Interviewer: The target is a bacterial HTH marR-type domain-containing protein.

Target sequence: MPVLAFHDLDRSIRKADPVKSRTSGTAWRHANIGRLLNNAVRRFEGRVLELMSERGHDETRIAHISLTRNLDVEGTRLTELARRASMSKQAMGELVDQCAARGLVDRIADPTDRRARIVMFTPRGRKWLDAFRDAVDIAEREMRAELGKATMDAILKGLAVYGTEFDTLDDPK

Starting minibinder: MEEISEDEFEMLFQSLKYMVKAYEKGEGLDEDALEELFEKFPSEEIFLRVLHKVKEELGISDEIFEYFKSRYEEYDRRRRRS

Here is the predicted structure of the unmutated complex.
Amino acid sequence: MPVLAFHDLDRSIRKADPVKSRTSGTAWRHANIGRLLNNAVRRFEGRVLELMSERGHDETRIAHISLTRNLDVEGTRLTELARRASMSKQAMGELVDQCAARGLVDRIADPTDRRARIVMFTPRGRKWLDAFRDAVDIAEREMRAELGKATMDAILKGLAVYGTEFDTLDDPK
Amino acid sequence: MEEISEDEFEMLFQSLKYMVKAYEKGEGLDEDALEELFEKFPSEEIFLRVLHKVKEELGISDEIFEYFKSRYEEYDRRRRRS
């Protein structure tokens, strides 16, 4: 509680402050959980890209991760891929074209609708994914070393629970 | 037998596996999509090698195996006559 005179002016134990006093100014923009999560992801993914470059995958971009993060090893319909990535079908199609130009993915006809496409990893794309897994493992170990085991375990547990509705990959666990 | 790269074989395998899984779920197969996939196989020999790998990995029944084999054979006969 702020000042000694505060109680004198308020007959009841101050309603712990009107909501407006907790949102004034711009401080909330720096420390809200959404910003903290975004900053952590940017750092983590940046480190993964550095590791990928060290392993000969210099052309990997953050946008490519948006595609590959949501693509099942056994293939995913283009519309579902876009939905998982929270992107328009057009924007996802452009990412697919970029990754296809790099030999990471290919399109096949949807067996149930010839007008639709399934996106699949190529063999080169699967090798890319193996390298990506290794890079993620390293980055996670570095993060664990920095944060400590107890903190890292709590973060993993909490985020797994909070993000459950986006566990949309069909890949086997 | 015709030669294809390991990468080409793997893409054919993944593509056929996806189609067989759709069939197993009871989804109706689109005839044009089926023919588009079959067209990519350079020979019946390679198709059967890929289909055998799909059977091994998915554990599909002999009925399903014979269904896809028969459908490819029908496609191959039409193609050769046209």

Designer: Every structure and binding change we discuss is a computed prediction, not an observation.

Interviewer: Is p.Glu27Asp in the binder tolerated without loss of affinity?

Designer: Yes, predicted affinity is about unchanged. Glu27, in a binder loop, forms a salt bridge with target Arg77 and rests against target Thr112. The shorter aspartate keeps only the Thr112 contact, which suggests the bridge is worth little. The starting design remains the running best.

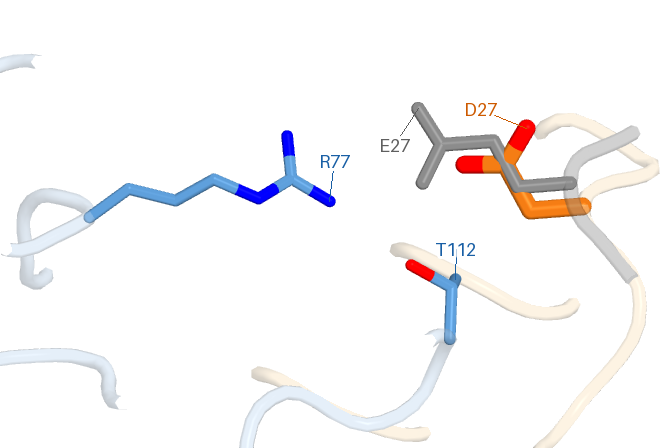
The p.Glu27Asp substitution, with the old side chain in gray, the new one in orange, and target Arg77 and Thr112 in blue. In every panel, a dashed line is a polar contact in that particular model; some don't hold up in repeat predictions, and the text doesn't count them.

Interviewer: True or false: with p.Met11Asn, the binder no longer binds as well as the running best.

Designer: True, it is predicted to bind less well. Met11, in the binder's first helix, lies against target Thr122 and Pro123. Asparagine is shorter and polar, so it may be a poor stand-in for that hydrophobic contact, but its placement is too uncertain to describe. Methionine stays.

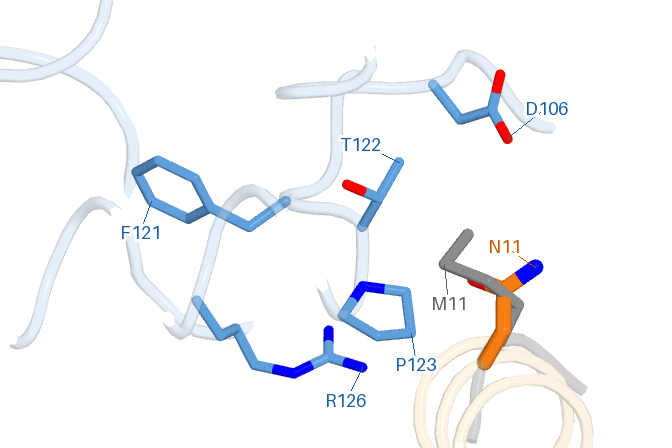
The p.Met11Asn substitution, with target Asp106, Phe121, Thr122, Pro123 and Arg126.

Interviewer: Any binding penalty from p.Lys17Ala/p.Glu36Asp?

Designer: Yes, a predicted penalty, so neither is kept. In the first helix, alanine removes Lys17's salt bridge to target Glu74. In the second, Asp36 pairs with target Arg114, whereas Glu36 reaches Arg117, and binder Asp30 loses its own bridge to Arg114. Either substitution could be responsible.

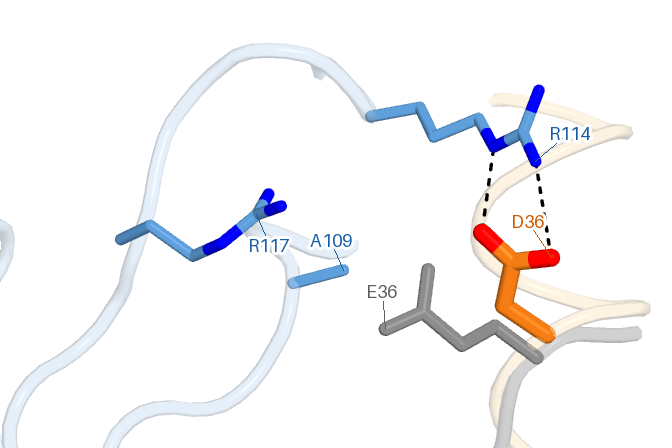
The p.Glu36Asp substitution, with target Ala109, Arg114 and Arg117.

Interviewer: Is p.Met11Phe/p.Glu27Gln tolerated without loss of affinity?

Designer: No, computed affinity falls, and both are dropped. Phe11 sits against target Asp106 and Ile108 instead of Thr122 and Pro123. Neutral Gln27 keeps target Thr112 but loses the Arg77 bridge, and binder Asp30 again loses its bridge. Since Asp27 gives up Arg77 harmlessly, I suspect the rigid ring at position 11, though it isn't tested alone.

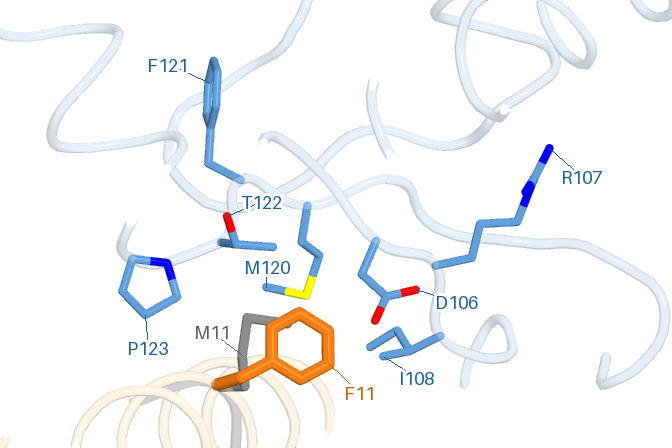
The p.Met11Phe substitution, with target residues including Asp106, Ile108, Thr122 and Pro123.

Interviewer: True or false: p.Ser5Thr/p.Gln14Trp weakens binding relative to the running best.

Designer: False; it is predicted to bind better and becomes the running best. Gln14, in the first helix, touches and hydrogen-bonds to target Arg126. Tryptophan gives up the bond but spreads across target Val73, Glu74 and Arg126. That broad ring probably supplies the gain, since binder loop position 5 makes no lasting contact with either side chain. Elsewhere, binder Lys21 settles against target Glu74, while binder Ser15 eases off target Ile108. Binder Asp30's bridge goes here too, so it appears dispensable.

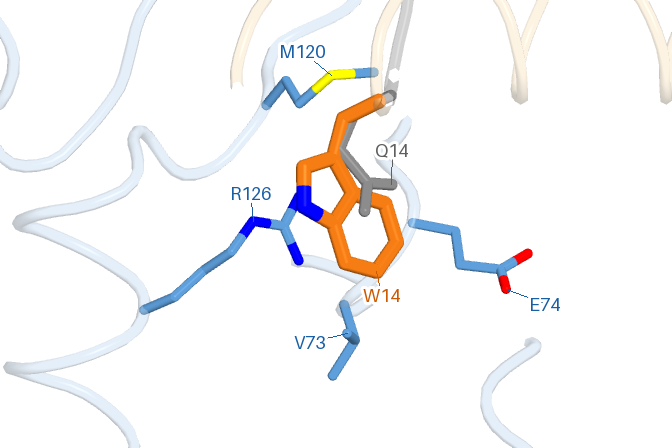
The p.Gln14Trp substitution, with target Val73, Glu74, Met120 and Arg126.

Interviewer: Any binding penalty from p.Asp32Tyr/p.Glu36Ser?

Designer: Yes, modelled binding is weaker, and the pair is discarded. In the running best, both second-helix acids form salt bridges with target Arg114, and Glu36 also pairs with target Arg117. Tyr32 only leans on Arg114, Ser36 has no stable contact, and binder Ala33 loses touch with Arg114. Lost charge pairing or tyrosine's bulk might be the cause; this design cannot separate them.

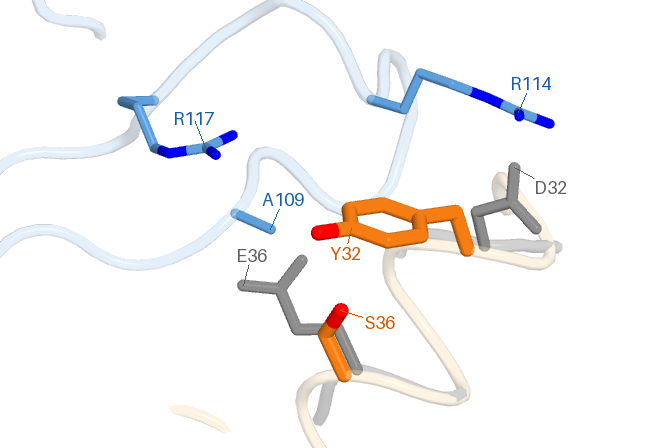
The p.Asp32Tyr/p.Glu36Ser substitutions, with target Ala109, Arg114 and Arg117.

Interviewer: Is p.Ser15Gln/p.Asp32Gly tolerated without loss of affinity?

Designer: Yes, and predicted affinity even improves, so both carry forward. Ser15, in the first helix, only grazes target Ile108 and Met120, while the longer glutamine packs against Ile108. Gly32 gives up the salt bridge and nearly all contact with target Arg114. Better packing may outweigh that loss, but neither substitution is isolated.

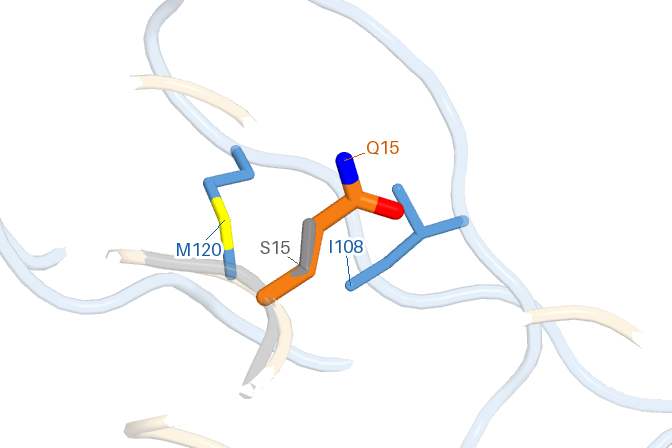
The p.Ser15Gln substitution, with target Ile108 and Met120.

Interviewer: True or false: with p.Met19Tyr, binding falls short of the running best.

Designer: False; computed binding is better, making this the running best. Both side chains reach from the first helix to target Pro111, but tyrosine also hydrogen-bonds to the backbone of target Ala109. A ring suited to proline, tipped with a hydroxyl, plausibly explains the gain. Binder Ala22 also replaces binder Leu29 against that proline.

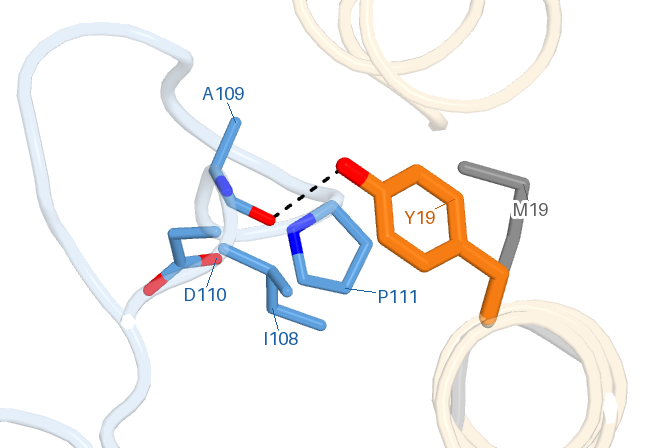
The p.Met19Tyr substitution, with target Ile108, Ala109, Asp110 and Pro111.

Interviewer: Any binding penalty from p.Lys17Arg/p.Ile60Ala?

Designer: None predicted, and no bonus either. Arg17 preserves lysine's salt bridge to target Glu74 and adds some packing there. Binder loop position 60 has no steady contact before or after. The running best stands.

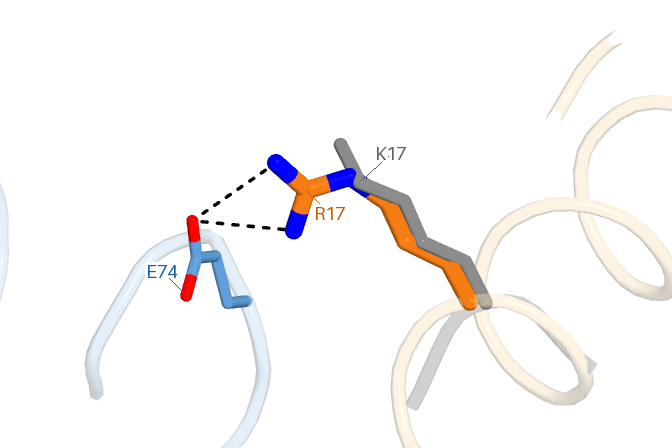
The p.Lys17Arg substitution, with target Glu74.

Interviewer: Is p.Glu3Tyr/p.Lys17Arg tolerated?

Designer: Yes, with expected affinity about the same, so neither is adopted. Arg17 again pairs with and lies against target Glu74. At binder loop position 3, neither glutamate nor tyrosine finds a lasting partner on the target.

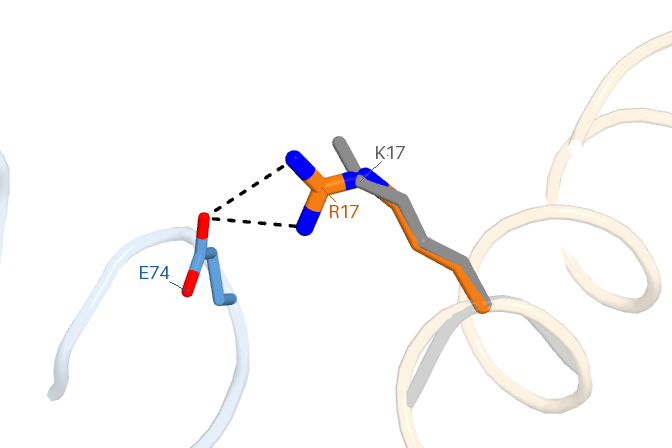
Target Glu74 beside the p.Lys17Arg substitution.

Interviewer: True or false: p.Gly28Lys makes the binder bind less well.

Designer: False; it is predicted to bind about as well. This binder loop position only brushes target Pro111 and Thr112, whether it holds glycine or a long, charged lysine. Glycine stays.

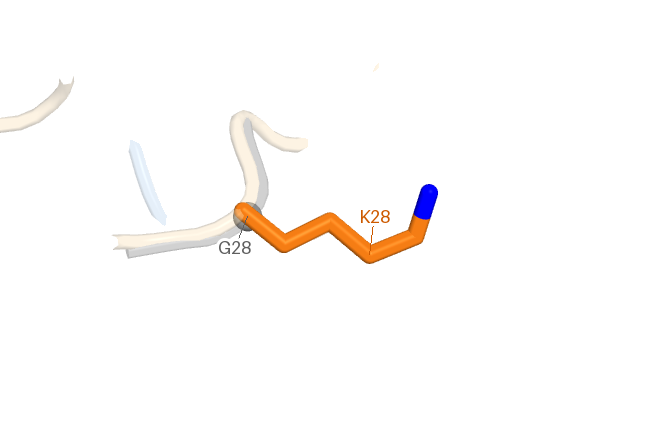
The p.Gly28Lys substitution, with no target residue close enough to draw.

Interviewer: Any binding penalty from p.Glu2Asp/p.Gly28Lys?

Designer: Neither a penalty nor a bonus is computed. Neither acid at binder loop position 2 engages the target steadily, and Lys28 again only skims target Pro111 and Thr112. The running best is unchanged.

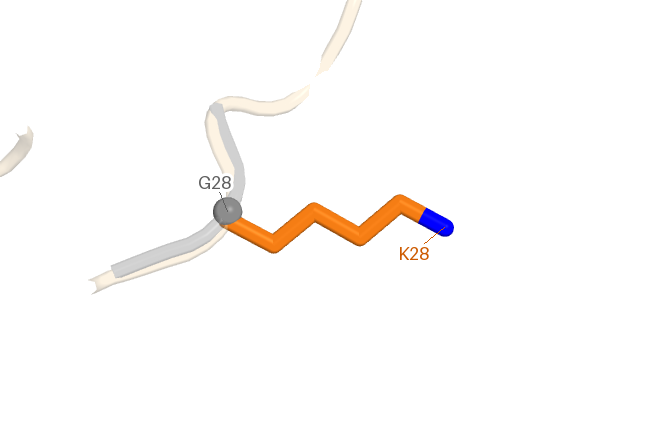
A close-up of p.Gly28Lys, with no target residue within drawing range.

Interviewer: Is p.Tyr18Val/p.Lys40Phe tolerated without loss of affinity?

Designer: No, predicted affinity drops sharply, and the pair is rejected. Tyr18, in the first helix, spans target Glu74, Gly75, Pro111, Ile118 and Met120. The smaller valine keeps Pro111 and Met120 and picks up Ile108, but loses the other three. Binder Met11 also loses target Met120, and new contacts from binder Tyr19 and Leu29 apparently don't compensate. Position 40, in the second helix, hardly reaches target Ile108 either way, so losing the tyrosine is the likelier cause, though unproven.

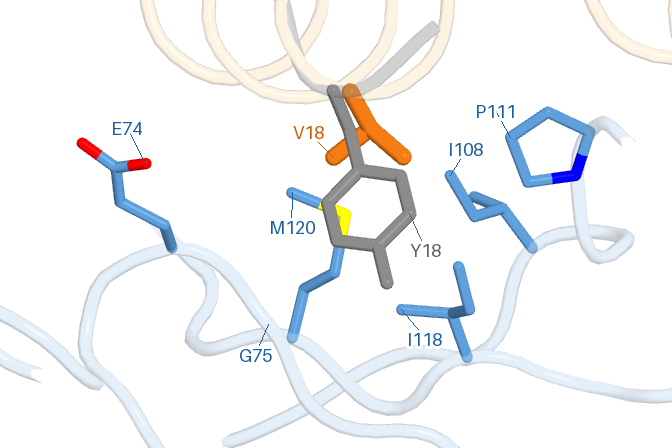
The p.Tyr18Val substitution, with target Glu74, Gly75, Ile108, Pro111, Ile118 and Met120.

Interviewer: True or false: with p.Glu36Gly, the binder no longer matches the running best.

Designer: False; modelled binding is about equal, though Glu36 is retained. Glycine removes the salt bridge to target Arg117, and with Gly32 already present, both acids are now gone. So the earlier p.Asp32Tyr/p.Glu36Ser penalty may owe more to the incoming residues, or that design's context, than to lost charges alone.

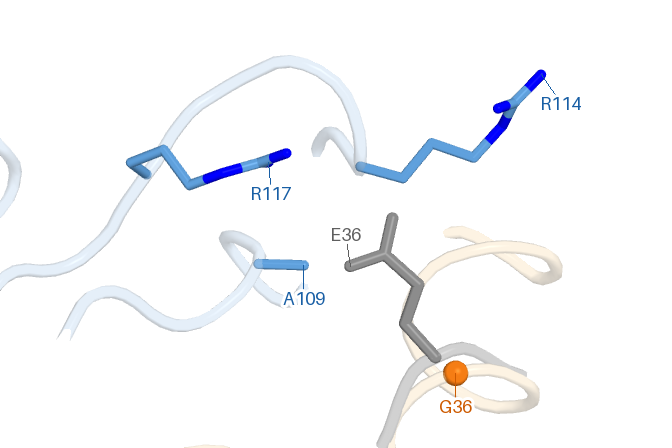
The p.Glu36Gly substitution, with target Ala109, Arg114 and Arg117.

Interviewer: Any binding penalty from p.Lys17Arg alone?

Designer: None predicted, and no bonus, so lysine stays. Either positive side chain pairs with target Glu74, and arginine's extra packing seems to add little.

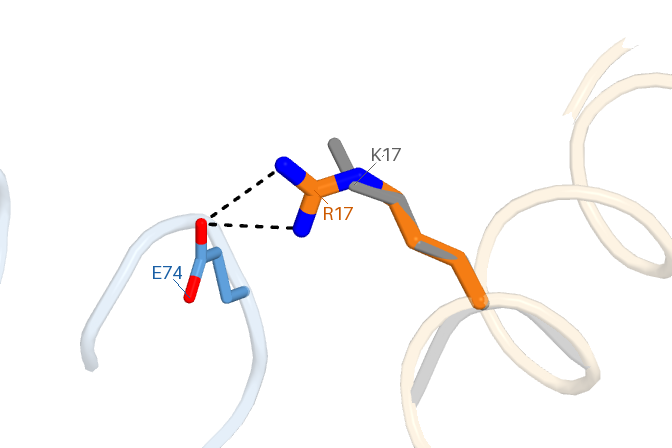
A close-up of p.Lys17Arg and target Glu74.

Interviewer: Is p.Glu27Arg tolerated without loss of affinity?

Designer: Yes, computed affinity holds about level. In the running best, Glu27 no longer bridges to target Arg77 and simply rests on target Thr112, as arginine does. Charge appears unimportant here, and the substitution is not carried forward.

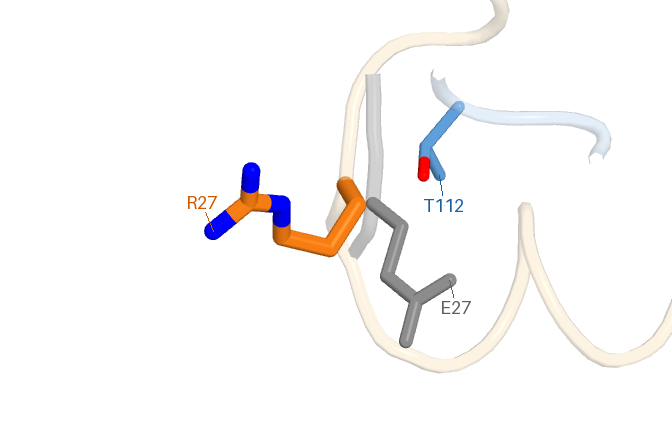
The p.Glu27Arg substitution, with target Thr112.

Interviewer: Which design is best overall?

Designer: The one carrying p.Ser5Thr/p.Gln14Trp/p.Ser15Gln/p.Met19Tyr/p.Asp32Gly. It is predicted to bind far better than the start, with a confidently modelled interface.

Its sequence: MEEITEDEFEMLFWQLKYYVKAYEKGEGLDEGALEELFEKFPSEEIFLRVLHKVKEELGISDEIFEYFKSRYEEYDRRRRRS

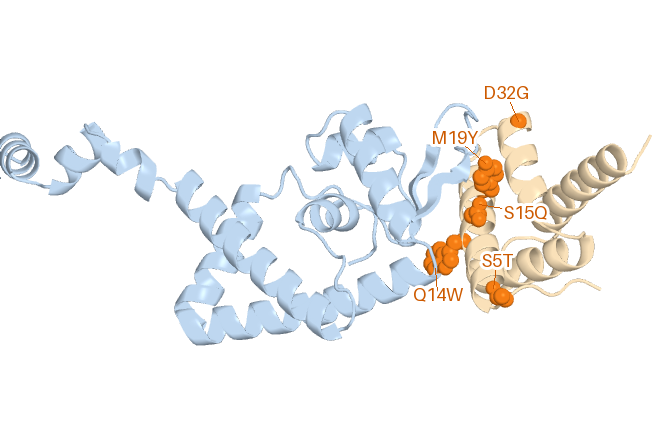
The whole final complex, with the target in pale blue, the binder in pale orange, and side chains that differ from the start as orange spheres.

Interviewer: What does this target want from a binder?

Designer: The predictions favor broad packing from the binder's first helix. That means flexible Met11 against target Met120 and Pro123, a large aromatic at 14 across target Val73, Glu74 and Arg126, and enough length at 15 to reach target Ile108. They favor tyrosine at 18, spanning the target's loops and strand residues, and at 19, meeting target Pro111 and the Ala109 backbone. The evidence for 14, 15 and 18 comes only from paired substitutions.

Positive side chains at binder positions 17 and 21 pair with target Glu74, and lysine or arginine serves at 17. Binder Asp30 makes a backbone hydrogen bond with target Pro111, though its importance is untested.

The predictions argue against asparagine at 11 and, less certainly, phenylalanine there, alanine at 17, a small residue at 18, or Tyr32 combined with Ser36. They show little reward for salt bridges from 27 or 36, or for changing loop positions that scarcely meet the target.